Student: The target is a nucleotidyltransferase from Bacteroidota. Where does the binder, a nanobody, sit on it?

Target sequence: MLQTQTVSENTLALIKRLMADPQLNDFLLVGGTALALTIGHRLSVDIDLFAFDSFDAALIANHLKSVYYAEEVKPRESSLICFIDQVKVDLITHPYPEVSPHNQIDGIRIMSLSDIAAMKLHAIVRSGSRLKDFVDICFLLEKMPLAEMYAAYEEKYSPHSRAAVARMALTDTSGVNLNDEIRLSYLSFNWEATKQRLQEALEFTQKIFPAMKQNRIRNDPPEKKRGFRM

Starting nanobody: DVQLVESGGGLVQAGGSLRLSCAASGFTVINVPMYWGRQAPGKGREWVSGILPNRDLTAYASSVKGRFTISRDNAKNTLYLQMNNLKPEDTALYYCARDSESESDPDDMFYWGQGTQVTVSS

This is the structural model for those sequences.
Amino acid sequence: MLQTQTVSENTLALIKRLMADPQLNDFLLVGGTALALTIGHRLSVDIDLFAFDSFDAALIANHLKSVYYAEEVKPRESSLICFIDQVKVDLITHPYPEVSPHNQIDGIRIMSLSDIAAMKLHAIVRSGSRLKDFVDICFLLEKMPLAEMYAAYEEKYSPHSRAAVARMALTDTSGVNLNDEIRLSYLSFNWEATKQRLQEALEFTQKIFPAMKQNRIRNDPPEKKRGFRM
Amino acid sequence: DVQLVESGGGLVQAGGSLRLSCAASGFTVINVPMYWGRQAPGKGREWVSGILPNRDLTAYASSVKGRFTISRDNAKNTLYLQMNNLKPEDTALYYCARDSESESDPDDMFYWGQGTQVTVSS
Repeated sequence: MLQTQTVSENTLALIKRLMADPQLNDFLLVGGTALALTIGHRLSVDIDLFAFDSFDAALIANHLKSVYYAEEVKPRESSLICFIDQVKVDLITHPYPEVSPHNQIDGIRIMSLSDIAAMKLHAIVRSGSRLKDFVDICFLLEKMPLAEMYAAYEEKYSPHSRAAVARMALTDTSGVNLNDEIRLSYLSFNWEATKQRLQEALEFTQKIFPAMKQNRIRNDPPEKKRGFRM
Repeated sequence: DVQLVESGGGLVQAGGSLRLSCAASGFTVINVPMYWGRQAPGKGREWVSGILPNRDLTAYASSVKGRFTISRDNAKNTLYLQMNNLKPEDTALYYCARDSESESDPDDMFYWGQGTQVTVSS
């Protein structure tokens, strides 16, 4: 079930419209919004669409202008950035095989958590400055262990990726821009708690973490058991 | 235009040392992941070492760890590989590589230099 509270009604409607568009059949929803719709951890505002094969960016740009009234349309050889109703939409050729099959939920083609994890690790390797990327790994640790994320990273970006490089990138949060805005769905954002979980995951790479907790008035009730059949 | 020009290869006796250089133009080496790779005769490309942007974090293939050191000089826009205690197995064409500047261009995932030959005689 999609966690639609993580996106605006306008953004969700736009995603569904884009997914139903025959000209965009080859695109999957990826990035922070795909993750947020899947695990429900934070608000997300951008639409990132990836296709395995190259596409005619000029042709798609004309389509988006005429049908969606897209603004600030910037086609490039293998990508296209535009704004539709003030929502940033990125269309990108991403010629890396899926590690796991994508899902189709409520008409939306969504990249798997393993592929999203690989992409978030790669983003951290490339930059290491975006707060959202570290936060996203932190909440992904509630769904899979870091060791599984490393395996997906090496598989997806073979032969150029290495778990050792991703591990080193995760150990250094000094370049993270803490002025970036993060709005978690159910918690106040706590950077120290985020760093503590990441440090623990780096030491215990097979651990799957429990849901992150806020200061509460009483002991937490037993959570729904996610490991049992649902 | 992105260009990567390697130099510093040559013939060296086993146990010797070489320092490779990779002069970069068209981008700034501190802003992207930079790698050294090698290709031995009749074999595929092998990742050797990497250095991450803005943080000087480094990683090495197990076969070279402790013997090779990657570094960069941001003022000269140049990547280096210091190779110590060289072995005949290190004989290869060594090339530097830049990771993609754009997430959207598959042909820009890596830029490769032409390489510099390192030959280690026993």

Tutor: Mainly on helices around target Val125, Arg126 and Val165, and on nearby strand and loop residues such as Ile92 and His160. Numbering runs sequentially along each chain, without an antibody scheme. All structures and outcomes here express a prediction model's view of the interface, and none is a laboratory measurement.

Student: What does M109L do in the binder's CDR3?

Tutor: Predicted binding is about unchanged. Met109 has no consistent partner, while leucine rests against target Tyr96. Elsewhere, binder Trp47 gains target Ala164 and binder Pro53 loses target Arg126, so the changes may cancel. The parent sequence, meaning the best design so far, stays.

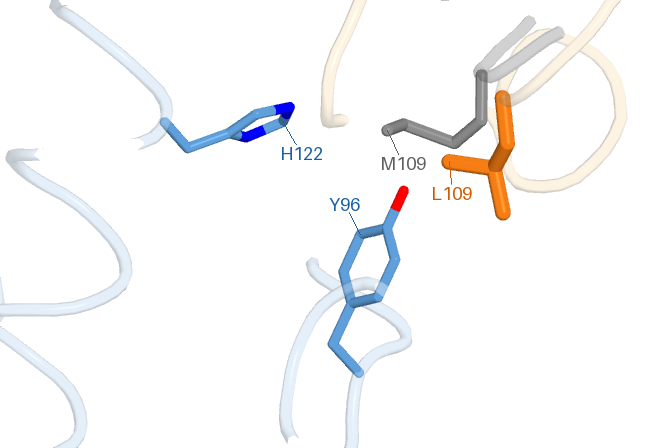
M109L near target Tyr96 and His122, with the old side chain gray, the new one orange and target residues blue. Each close-up shows one of several predicted models, with close polar atoms joined by dashes; some don't hold up in repeat predictions, and the text doesn't count them.

Student: And A59R, in CDR2?

Tutor: That candidate is far less likely to bind, by the model, and is dropped. Ala59 grazes target Ala164 and Val165, and with arginine no reliable pose emerges. There is probably too little room for a long, charged side chain.

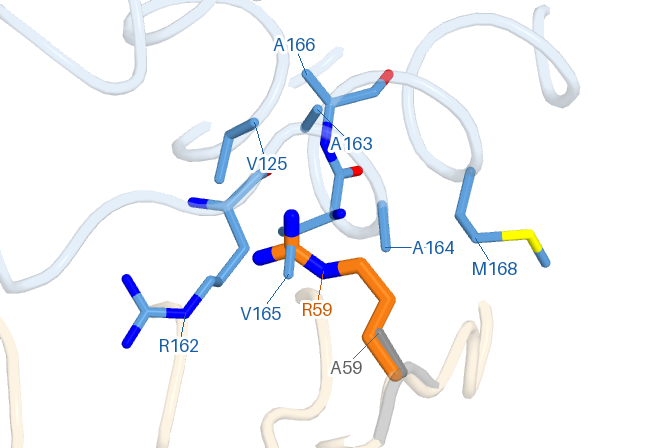
A59R laid onto the parent's pose, near target Ala164 and Val165.

Student: What about Y35L, in CDR1?

Tutor: It is predicted to diminish binding, so tyrosine stays. Tyr35 only brushes target Val125, and the variant's placement is uncertain, so the contacts don't explain the loss.

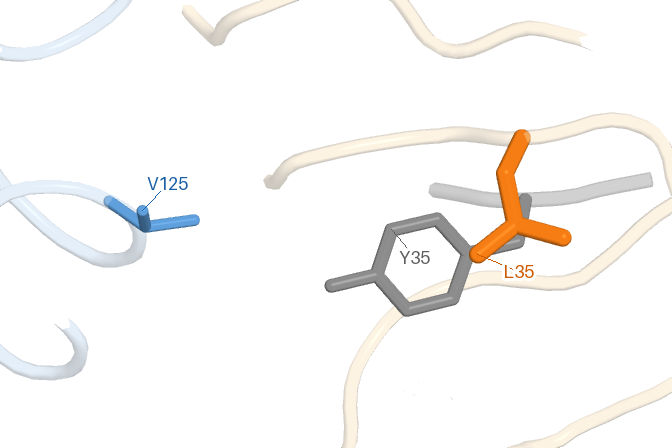
Y35L beside target Val125.

Student: How does P106V fare in CDR3?

Tutor: It is about as likely to bind, by the model, and isn't kept. Proline lies against target Ser78, Thr93 and Pro95, whereas valine meets target Ile92 in a shifted pose. New hydrogen bonds to target His122 and Tyr96 bring no net gain.

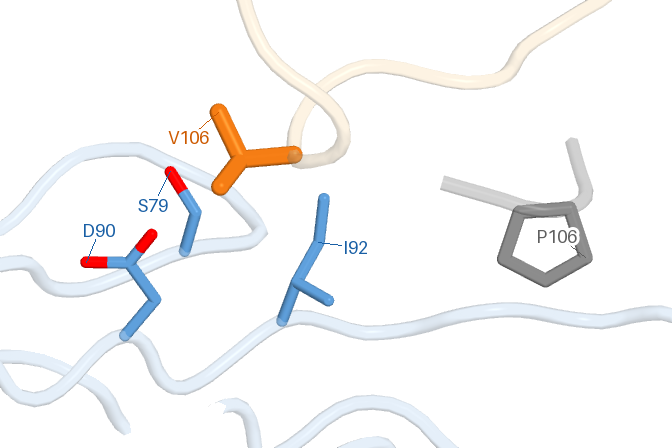
P106V near target Ile92, with the old binder laid onto the new pose.

Student: Suppose R55W, E101Y and S104Y come together?

Tutor: They are predicted to diminish binding sharply and are discarded. In the parent sequence, Arg55 hydrogen-bonds to the backbone of target Ile124 and Val125, Glu101's backbone bonds to target Arg126, and Ser104 touches target Ile92. The variant has no dependable pose. Bulky aromatics may crowd the site, but no single substitution can be blamed.

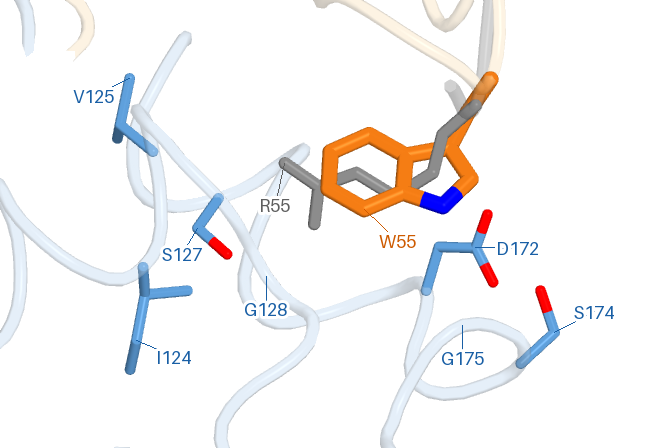
R55W near target Ile124, Val125 and Ser127.

Student: And P53A, L57Y and S100D?

Tutor: By the model, binding becomes much less likely, so the parent sequence stands. Binder Pro53 leans on target Arg126, which binder Ser100 skims, and binder Leu57 lies against target Met168 and Asp172. With no trustworthy new pose, the cause is unresolved.

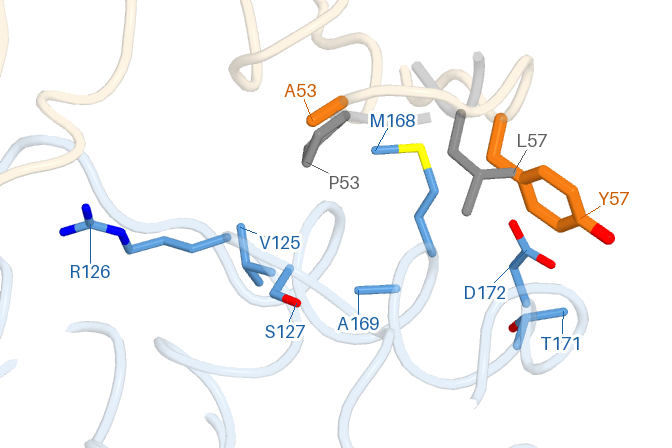
L57Y and P53A with target Arg126, Met168 and Asp172.

Student: What does R55G do alone?

Tutor: This CDR2 substitution is predicted to diminish binding and is left behind. The pose becomes uncertain. Glycine has no side chain to donate arginine's hydrogen bonds to the target backbone, which plausibly explains the loss.

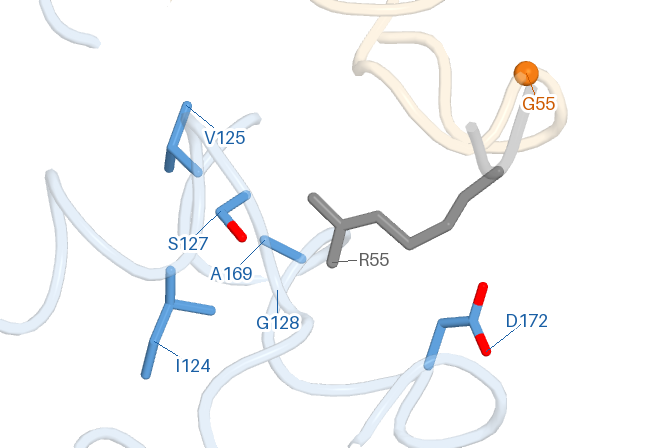
R55G laid onto the parent's pose, beside target Ile124 and Val125.

Student: What of P33I, R55T and F110S?

Tutor: The model makes this candidate far less likely to bind, and it is set aside. Binder Pro33 sits against target Val125 and Arg126, and binder Phe110 against target His160, but their replacements can't be placed reliably. Losing Arg55's hydrogen bonds may contribute, though the effects aren't separable.

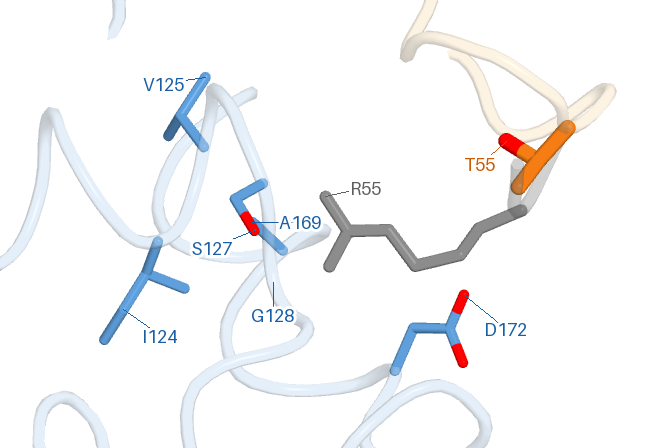
R55T near target Ile124, Val125 and Ser127.

Student: And R55V by itself?

Tutor: It is less likely to bind, by the model, so arginine stays. Again no clear pose appears. Valine offers more bulk than glycine but no side-chain donor, suggesting that the position needs arginine's reach and hydrogen bonding.

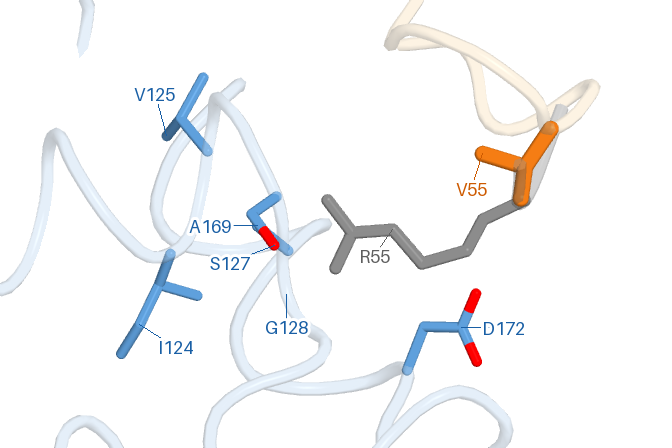
R55V with target Ile124, Val125 and Asp172.

Student: What happens with E101L, S102Y and S104G in CDR3?

Tutor: Together they are predicted to boost binding, and this becomes the parent sequence. Leu101 keeps the backbone hydrogen bond to target Arg126, Tyr102 grazes that arginine as serine does, and Gly104 eases off target Ile92. Elsewhere, binder Tyr95 gains a hydrogen bond to target His160, and binder Asp99 one to target His122. Perhaps the loop settles differently, letting other residues engage.

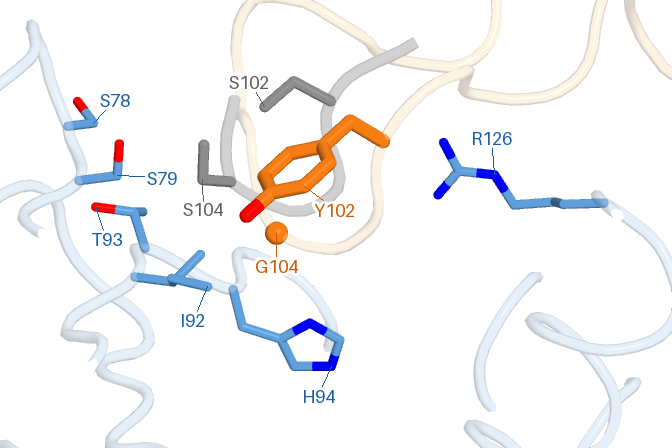
S104G and S102Y with target Ile92, Thr93 and Arg126.

Student: From there, what about L101E, Y102D and G104S?

Tutor: That set is predicted to diminish binding and isn't adopted. Glu101 keeps the backbone bond, Asp102 forms a salt bridge with target Arg76, and Ser104 regains target Ile92. However, binder Tyr95 and Asp99 lose their bonds to the target histidines, which may matter more than the new charge pair.

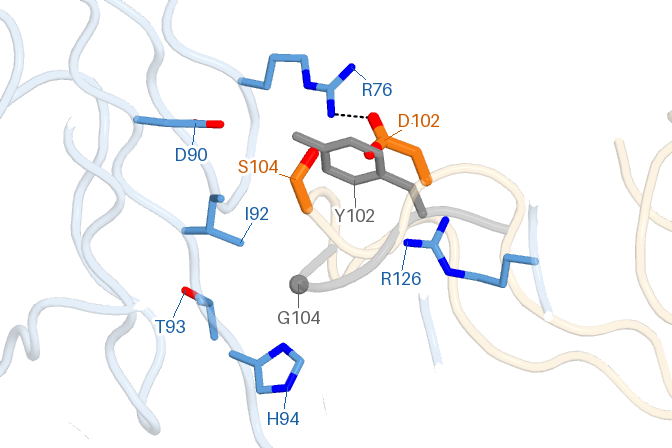
G104S and Y102D with target Arg76 and Ile92.

Student: How about I30N, L57G and F110G?

Tutor: This candidate is more likely to bind, by the model, and all three substitutions carry forward. Position 30 has no lasting contact either way. Gly57 only skims target Met168, giving up leucine's packing, and Gly110 loses phenylalanine's contact with target His160. Meanwhile, binder Arg55 adds a hydrogen bond to the backbone of target Ser127, and binder Asp99 forms a salt bridge with target Arg126. Removing bulk may let these polar groups approach.

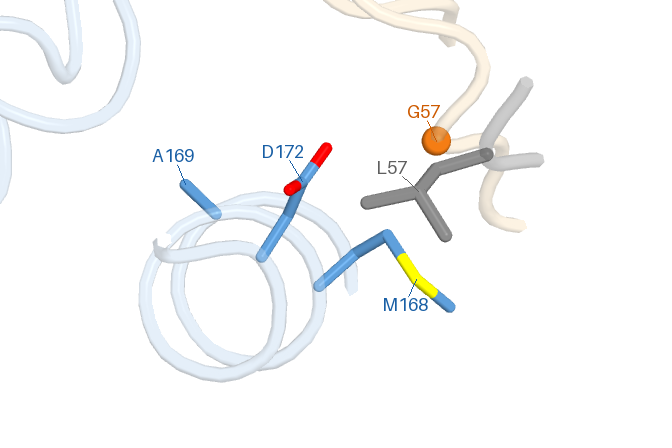
L57G beside target Met168, Ala169 and Asp172.

Student: And P33L, in CDR1?

Tutor: It is predicted to boost binding greatly and joins the parent sequence. Proline touches target Val125 and Arg126, whereas leucine spans target Val125 and Val165, probably filling a hydrophobic gap between the helices. Binder Tyr35 now hydrogen-bonds to target His160, and binder Glu103 to target His94. Binder Asp105 also no longer sits near the like charge of target Glu77.

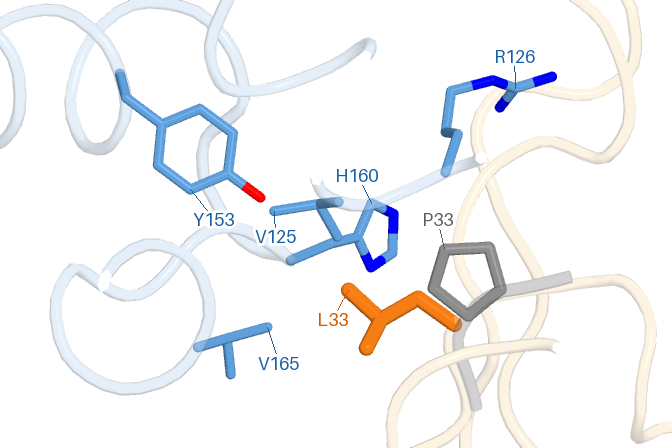
P33L among target Val125, His160 and Val165.

Student: What do L33F, A59W and P106N do?

Tutor: They leave the nanobody much less likely to bind, by the model, and are rejected. In the parent sequence, Leu33 meets the two target valines, Ala59 fits against target Ala164 and Val165, and Pro106 touches target Thr93. The variant has no convincing pose. The aromatics may overfill the space around Val165, though no substitution is isolated.

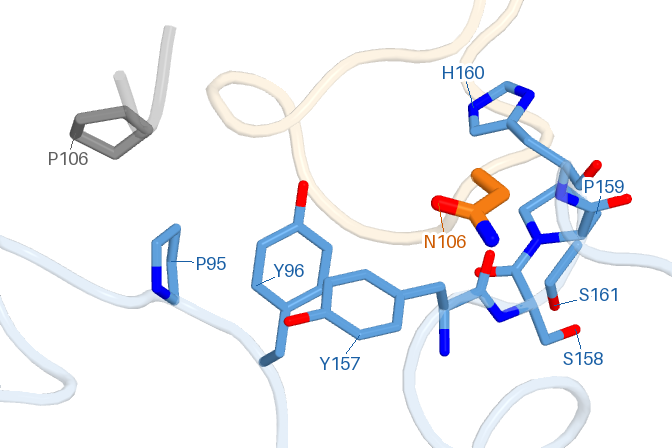
P106N laid onto the parent's pose, near target Pro95, Tyr96 and His160.

Student: Which design comes out best overall?

Tutor: The one carrying I30N, P33L, L57G, E101L, S102Y, S104G and F110G, which by the model is far more likely to bind than the start.

Final sequence: DVQLVESGGGLVQAGGSLRLSCAASGFTVNNVLMYWGRQAPGKGREWVSGILPNRDGTAYASSVKGRFTISRDNAKNTLYLQMNNLKPEDTALYYCARDSLYEGDPDDMGYWGQGTQVTVSS

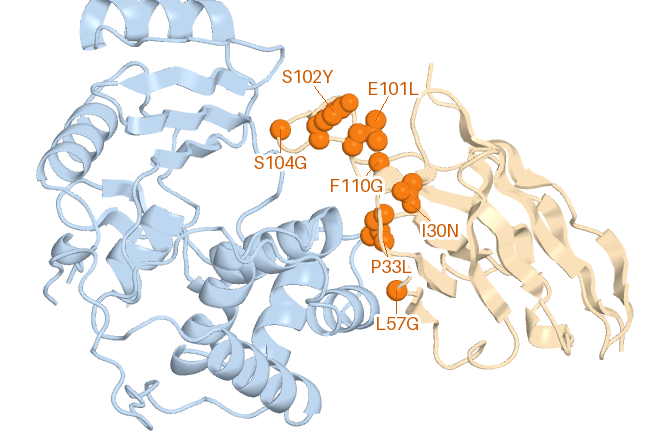
The whole final complex, with the target pale blue, the binder pale orange and side chains that differ from the start as orange spheres.

Student: So what does this target want from a binder?

Tutor: The predictions favor hydrophobic packing ringed by hydrogen bonds. Leucine at binder position 33, against target Val125 and Val165, is the clearest single gain. Binder Trp47, Leu52 and Pro53 extend that packing, while Met109 and Trp112 cover neighboring target loops.

For polar contacts, they favor binder Arg55 reaching the target backbone at Ile124, Val125 and Ser127, Tyr35 bonding to target His160, and a CDR3 that engages target His94, His122 and Arg126. Small residues seem to suit the edges: alanine at binder position 59, and glycines at 57, 104 and 110, though each glycine is supported only as part of a group.

They disfavor glycine or valine at binder position 55, leucine at 35 and bulk at 59, and they caution against adding a salt bridge at the expense of bonds to the target histidines.